Scientist: The binder covers a largely helical surface of the target, where basic side chains surround aromatic and aliphatic ones. The target is a putative two-component transcriptional regulator of the winged helix family from Paludibacter.

Target sequence: MENERIIFKAHSEALEKLLKTPSYTIGAYSIDVQKKTLTLGAETTRLTNKELHLLILLAANPNVMLERKYLLETIWDENNYFNGRSMDVYLCKLRKLLKADTNLIIINIHGKGYKLIAPSK

Starting minibinder, 89 residues: PSRIERFVQIMKGMLAEVKAAGAAGDYERIRRLVVEKARTAKPILSYLADFMKALERRGPDEEQEAYVDEFMALADEYEEFAKEQLKNQ

Folding the sequences together gives this model.
Amino acid sequence: MENERIIFKAHSEALEKLLKTPSYTIGAYSIDVQKKTLTLGAETTRLTNKELHLLILLAANPNVMLERKYLLETIWDENNYFNGRSMDVYLCKLRKLLKADTNLIIINIHGKGYKLIAPSK
Amino acid sequence: PSRIERFVQIMKGMLAEVKAAGAAGDYERIRRLVVEKARTAKPILSYLADFMKALERRGPDEEQEAYVDEFMALADEYEEFAKEQLKNQ
């Protein structure tokens, strides 16, 4: 019972700060935070909340490994096995969403976390 | 129907149930349903994560991946609906 109530916890302070920025660029894509969309050229895709949150967190930290615990606590408010599995599904979806820009790679650093590989600017 | 397609139907049922509780203003029922949804959805998420990882070896499965996308979107919609209903409760 008590464990299940934590899914209603507010966004973390770090995520709330990132959500104040109206847009992000990640390679050839643009992200509209308010509309929750990912755009490449003329094609726009709607994002779920979890997709948006993961994507802006990665986009704000390119080429830096984000620890699994950090991602789970920031986006899901709790690091546990089942939230970890949910995150893994979303990261696979993000890989698919970003595949048109071959310079972007989301790598899984097994047991540690995820990193967005993007060209330096 | 495939296993993932059946998971989508389960999630649709749970979403319909929580929406009905919301329309009735039955916030105690919403709280119980949130617990039941979490219990039901967690093993499903584990299966979906393993499925998506296995596609790296087996190659893309566009139809089943679409069902995964649908499940995740429904689960997200459920969470947002329940959160909004319980916001001032």

How is each edit judged?

Colleague: Every structure and outcome comes from a computed model of the interface, and none is measured. Each trial is compared with the working design, the best so far.

Scientist: The first trial pairs L45A and V68A. Binder Leu45, on helix 2, rests against target Ser86, and Val68, on helix 3, grazes target Val89. How would you characterise the outcome?

Colleague: Predicted binding is about unchanged. Ala45 still meets target Ser86, while Ala68 has no steady contact. The pose shifts, bringing binder Lys83 near target Lys50 and breaking binder Asp76's hydrogen bond to target Tyr90. Neither original side chain seems essential.

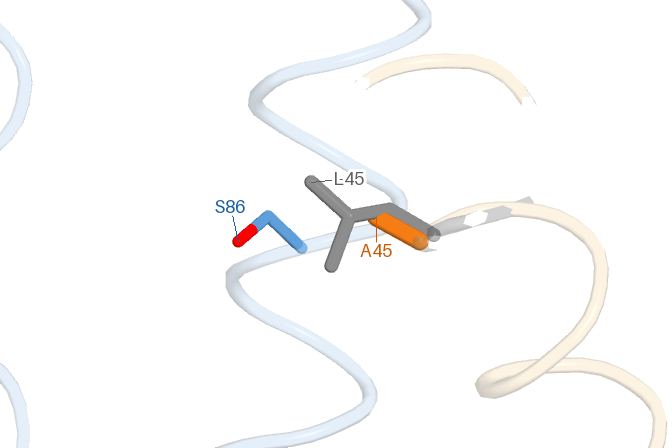
L45A beside target Ser86, with the old side chain gray, the new one orange and target residues blue. Here and below, any dashes link polar atoms that lie close in one sampled model; only those that persist from model to model count as bonds in the text.

Scientist: E65A changes a helix 3 glutamate that forms a salt bridge with target Lys96. The predicted consequence?

Colleague: None. Ala65 only brushes that lysine. Binder Asp69 and Asp76 lose their bonds to target Lys93 and Tyr90, while binder Val34 gains contact with target Ile6, perhaps compensating.

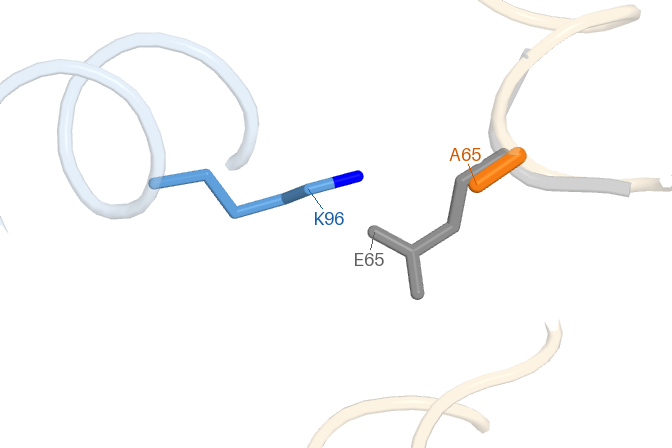
E65A with target Lys96.

Scientist: Binder Leu48, on helix 2, lightly touches target Val89. Does L48A improve binding?

Colleague: No, it's predicted to be roughly neutral. Alanine keeps the glancing contact, so leucine's bulk probably adds little.

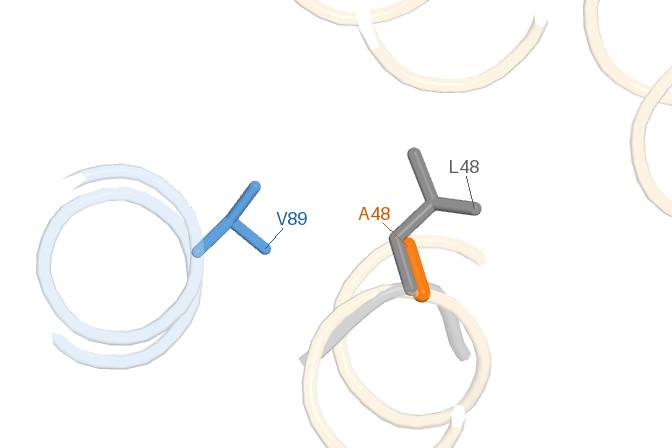
L48A with target Val89.

Scientist: Binder Ser46, on helix 2, makes a backbone hydrogen bond to target Arg85. How does S46E fare?

Colleague: Modelled binding is essentially unchanged. Glu46 instead lies against target Tyr81 and hydrogen-bonds to it, apparently an even trade.

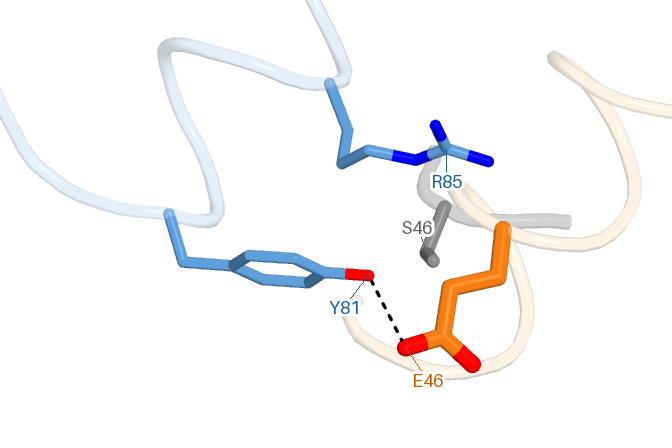
S46E with target Tyr81 and Arg85.

Scientist: D69N neutralises the helix 3 aspartate paired with target Lys93. A verdict on the predicted effect?

Colleague: None. Asn69 rests against that lysine without a salt bridge, and binder Asp76 loses its bond to target Tyr90. This charge seems dispensable here.

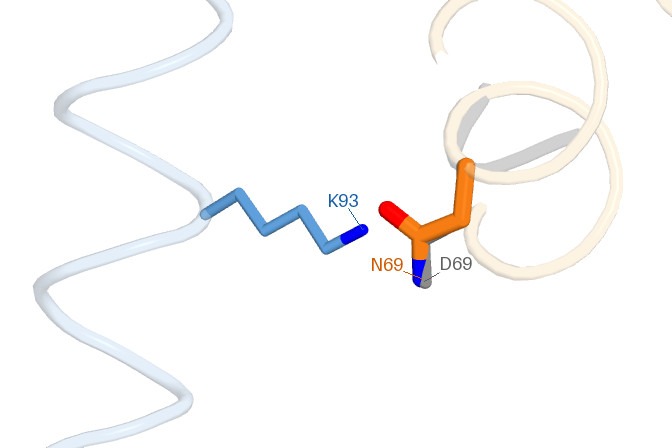
D69N with target Lys93.

Scientist: L48V shortens the leucine that grazes target Val89. Does it help?

Colleague: No, computed binding is about the same. Valine makes the same light contact, suggesting a tolerant position. The starting sequence remains the working design.

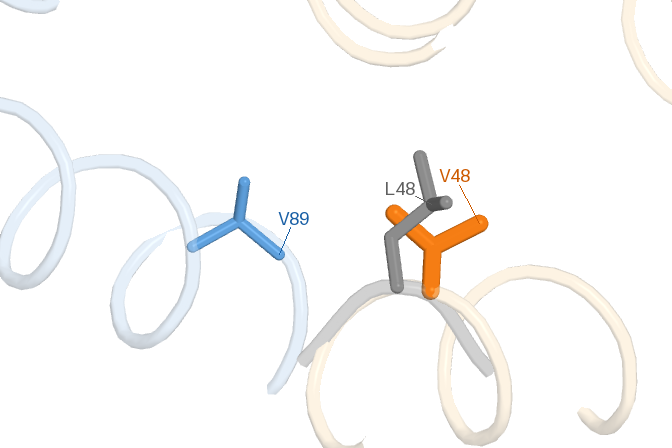
L48V with target Val89.

Scientist: K42A comes with K83R. Binder Lys42, on helix 2, brushes target Phe82, and Lys83, on helix 3, has no steady partner. What is the outcome?

Colleague: Improved predicted binding, and both edits carry forward. Ala42 settles against target Phe82 and Arg83 against target Phe8, while binder Asp76 trades its hydrogen bond with target Tyr90 for one with Asn49. Alanine may let an aromatic ring approach, and arginine's flat end can lie along one, but neither edit is tested alone.

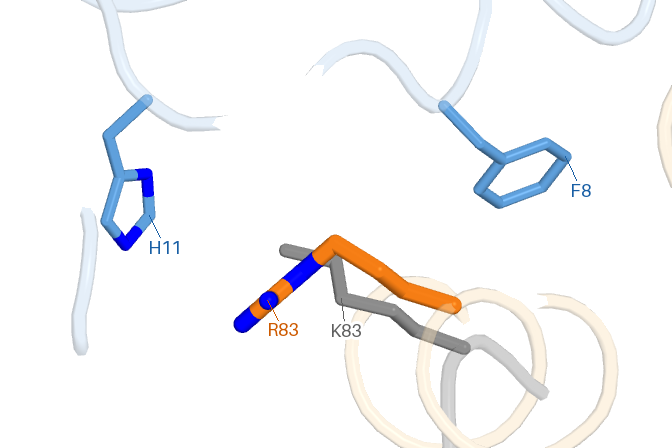
K83R with target Phe8 and His11.

Scientist: K12R alters a helix 1 lysine with no stable target contact. The predicted consequence?

Colleague: None. Binder Ala49 gains contact with target Arg85, but Arg12 finds no partner. Keeping the same charge away from the interface probably changes little.

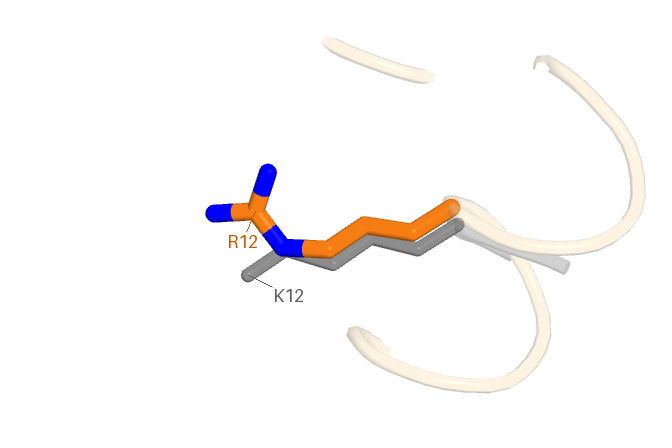
K12R, with no target residue close enough to draw.

Scientist: E65K reverses the charge paired with target Lys96. Does that improve binding?

Colleague: No, it makes predicted binding far worse. The binder takes a different pose, with Lys65 against target Tyr81 and making a backbone hydrogen bond to it. Since alanine is tolerated in the starting design, repulsion from the target's lysines is a likelier cause than the missing salt bridge alone.

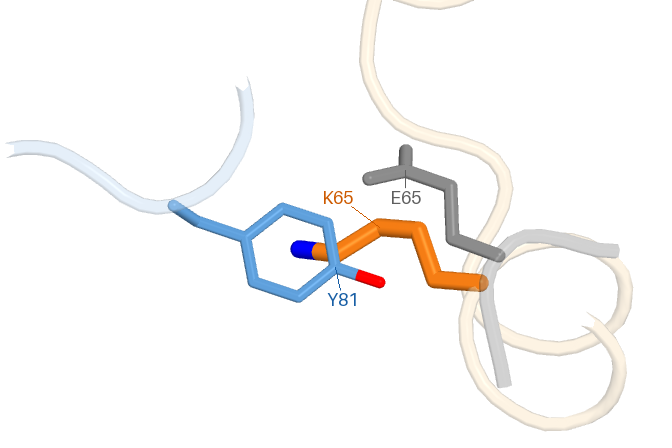
E65K with target Tyr81, the old binder laid onto the new pose.

Scientist: A41V enlarges a helix 2 alanine that has no steady target contact. How would you characterise that?

Colleague: Impaired binding, in the model. Val41 has no partner either, yet binder Asp76 loses contacts with target Thr48 and Asn49. The branched side chain may disturb how the binder's helices sit together.

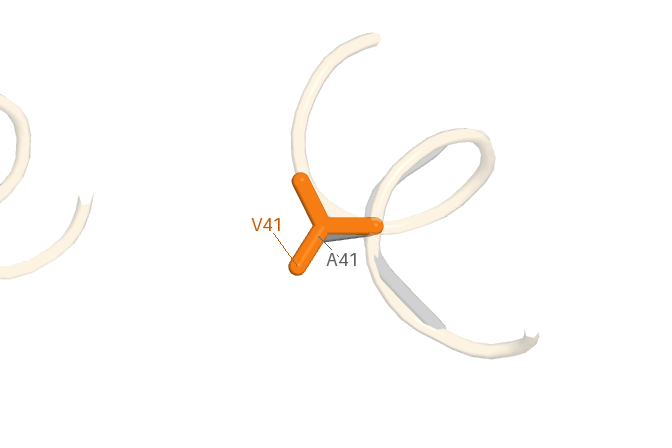
A41V, with no target residue close enough to draw.

Scientist: A75E puts an acid on helix 3, where alanine makes no lasting target contact. A verdict on the prediction?

Colleague: Improvement, and a large one, so A75E joins the working design. Glu75 has no steady partner. Binder Arg83 gains a hydrogen bond to the backbone of target Lys9, binder Ala49 meets target Arg85, and binder Ser46 loses a bond to target Tyr81. Longer-range attraction to this basic surface may contribute, but the contacts don't explain the size of the gain.

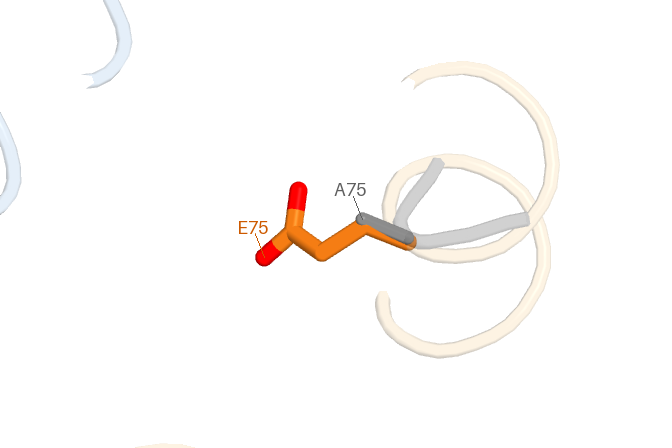
A75E, with no target residue close enough to draw.

Scientist: E65S comes with D76Q. Binder Glu65 pairs with target Lys96. Binder Asp76 sits against target Thr48 and Asn49, hydrogen-bonding to Asn49 and the backbone of Asn49 and Lys50. Do these edits help?

Colleague: No, predicted binding is far worse. The pose shifts, Ser65 only grazes target Lys96, and Gln76 bonds to target Tyr90. Despite new contacts elsewhere, binder Ala42, Ala49 and Glu79 lose their interactions with target Phe82, Arg85 and Lys50. A short acid probably suits that backbone better than glutamine does, though the two edits' effects can't be separated.

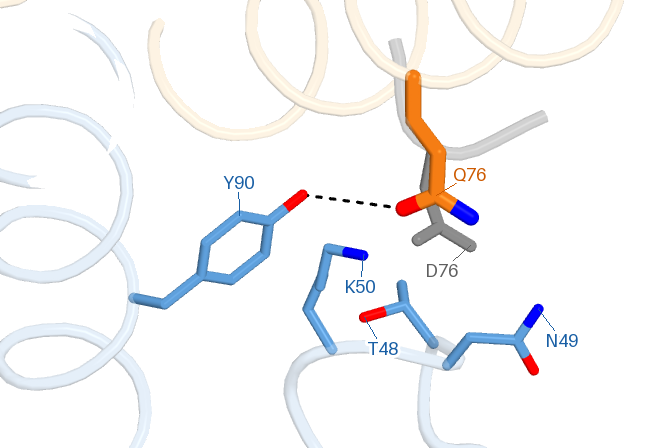
D76Q with target Thr48, Asn49, Lys50 and Tyr90.

Scientist: Q89Y replaces the binder's terminal loop glutamine, which has no steady partner. What is the outcome?

Colleague: Impaired predicted binding. The tyrosine makes no stable target contact either, so the contacts leave this unexplained.

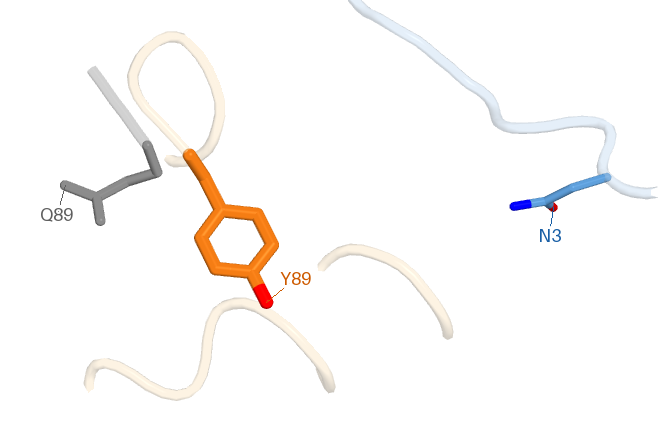
Q89Y with target Asn3.

Scientist: L45W enlarges the helix 2 leucine resting on target Ser86. The predicted consequence?

Colleague: Improvement, and the edit is kept. Trp45 spans target Arg85, Ser86, Val89 and Tyr90. Elsewhere, binder Glu80 gains a salt bridge to target Lys36, while binder Met72 and Asp76 lose hydrogen bonds to target Tyr90 and Asn49. The broad ring plausibly covers surface that neither leucine nor alanine reaches.

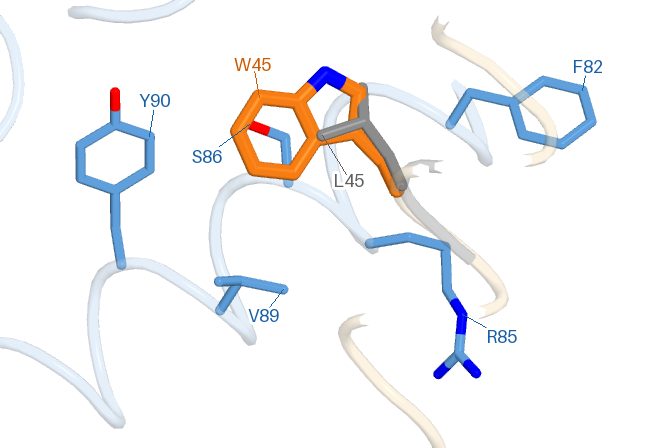
L45W with target Phe82, Arg85, Ser86, Val89 and Tyr90.

Scientist: Binder Ala49, on helix 2, lies against target Arg85. Does A49S improve binding?

Colleague: No, it's roughly neutral in the model, and isn't kept. Ser49 adds a hydrogen bond to that arginine, but binder Leu86 loses contact with target Ile7. The new bond may only repay the cost of shedding water.

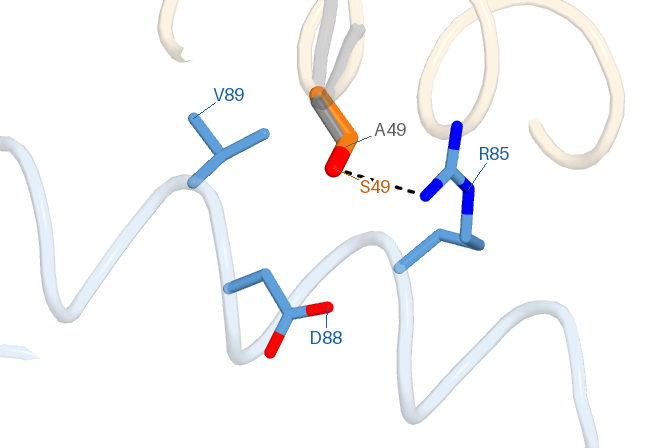
A49S with target Arg85, Asp88 and Val89.

Scientist: R31L and A49K both alter helix 2, where binder Arg31 touches target Ile7 and binder Ala49 touches target Arg85. How would you characterise the result?

Colleague: Impaired binding is predicted. Leu31 has no steady contact. Lys49 lies against target Arg85 and Asp88, and binder Trp45 and Ser46 each lose an interaction with that arginine. Repulsion between like charges is plausible, but losing Arg31 could also matter.

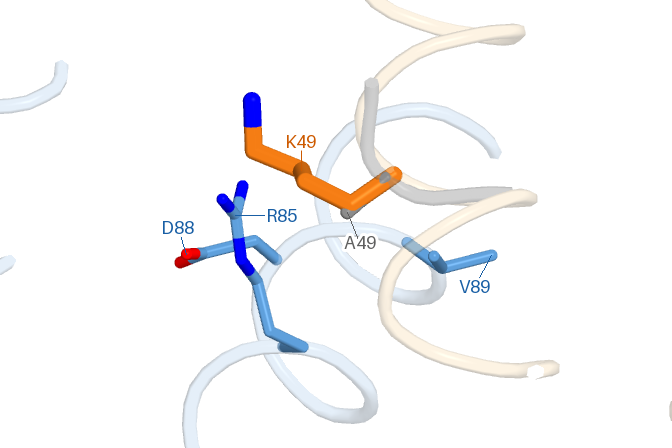
A49K with target Arg85, Asp88 and Val89.

Scientist: Which design comes out best?

Colleague: The one carrying K42A, L45W, A75E and K83R. Its predicted binding is far better than at the start, with a confidently modelled interface.

Final sequence: PSRIERFVQIMKGMLAEVKAAGAAGDYERIRRLVVEKARTAAPIWSYLADFMKALERRGPDEEQEAYVDEFMALEDEYEEFAREQLKNQ

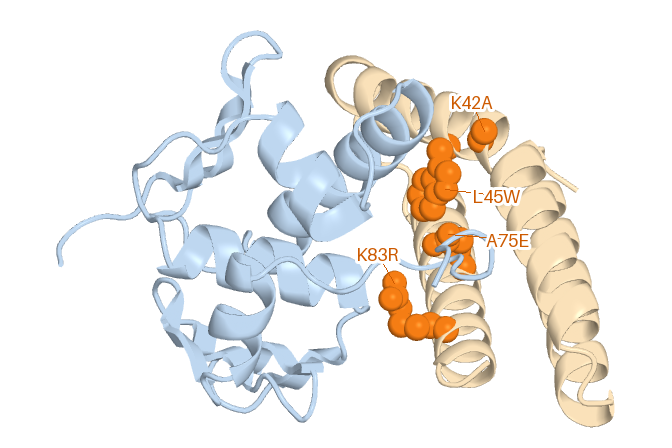
The final complex, with the target pale blue, the binder pale orange and side chains that differ from the start as orange spheres.

Scientist: So what does this target want from a binder?

Colleague: The predictions favor a broad aromatic at binder position 45, sharing target Val89 and Tyr90 with binder Met72. They favor a small residue at 42 and arginine at 83 as a pair, with binder Val34, Arg83 and Leu86 covering the target's Ile7 and Phe8 patch.

They also favor an acidic helix 3. Binder Glu65, Asp69, Glu79 and Glu80 face target lysines, though not every salt bridge is needed. Binder Asp76 meets the backbone of target Asn49, and Glu75 helps without a steady partner.

They argue against lysine at binder position 65, valine at 41 and tyrosine at 89, and against the pairs E65S with D76Q and R31L with A49K.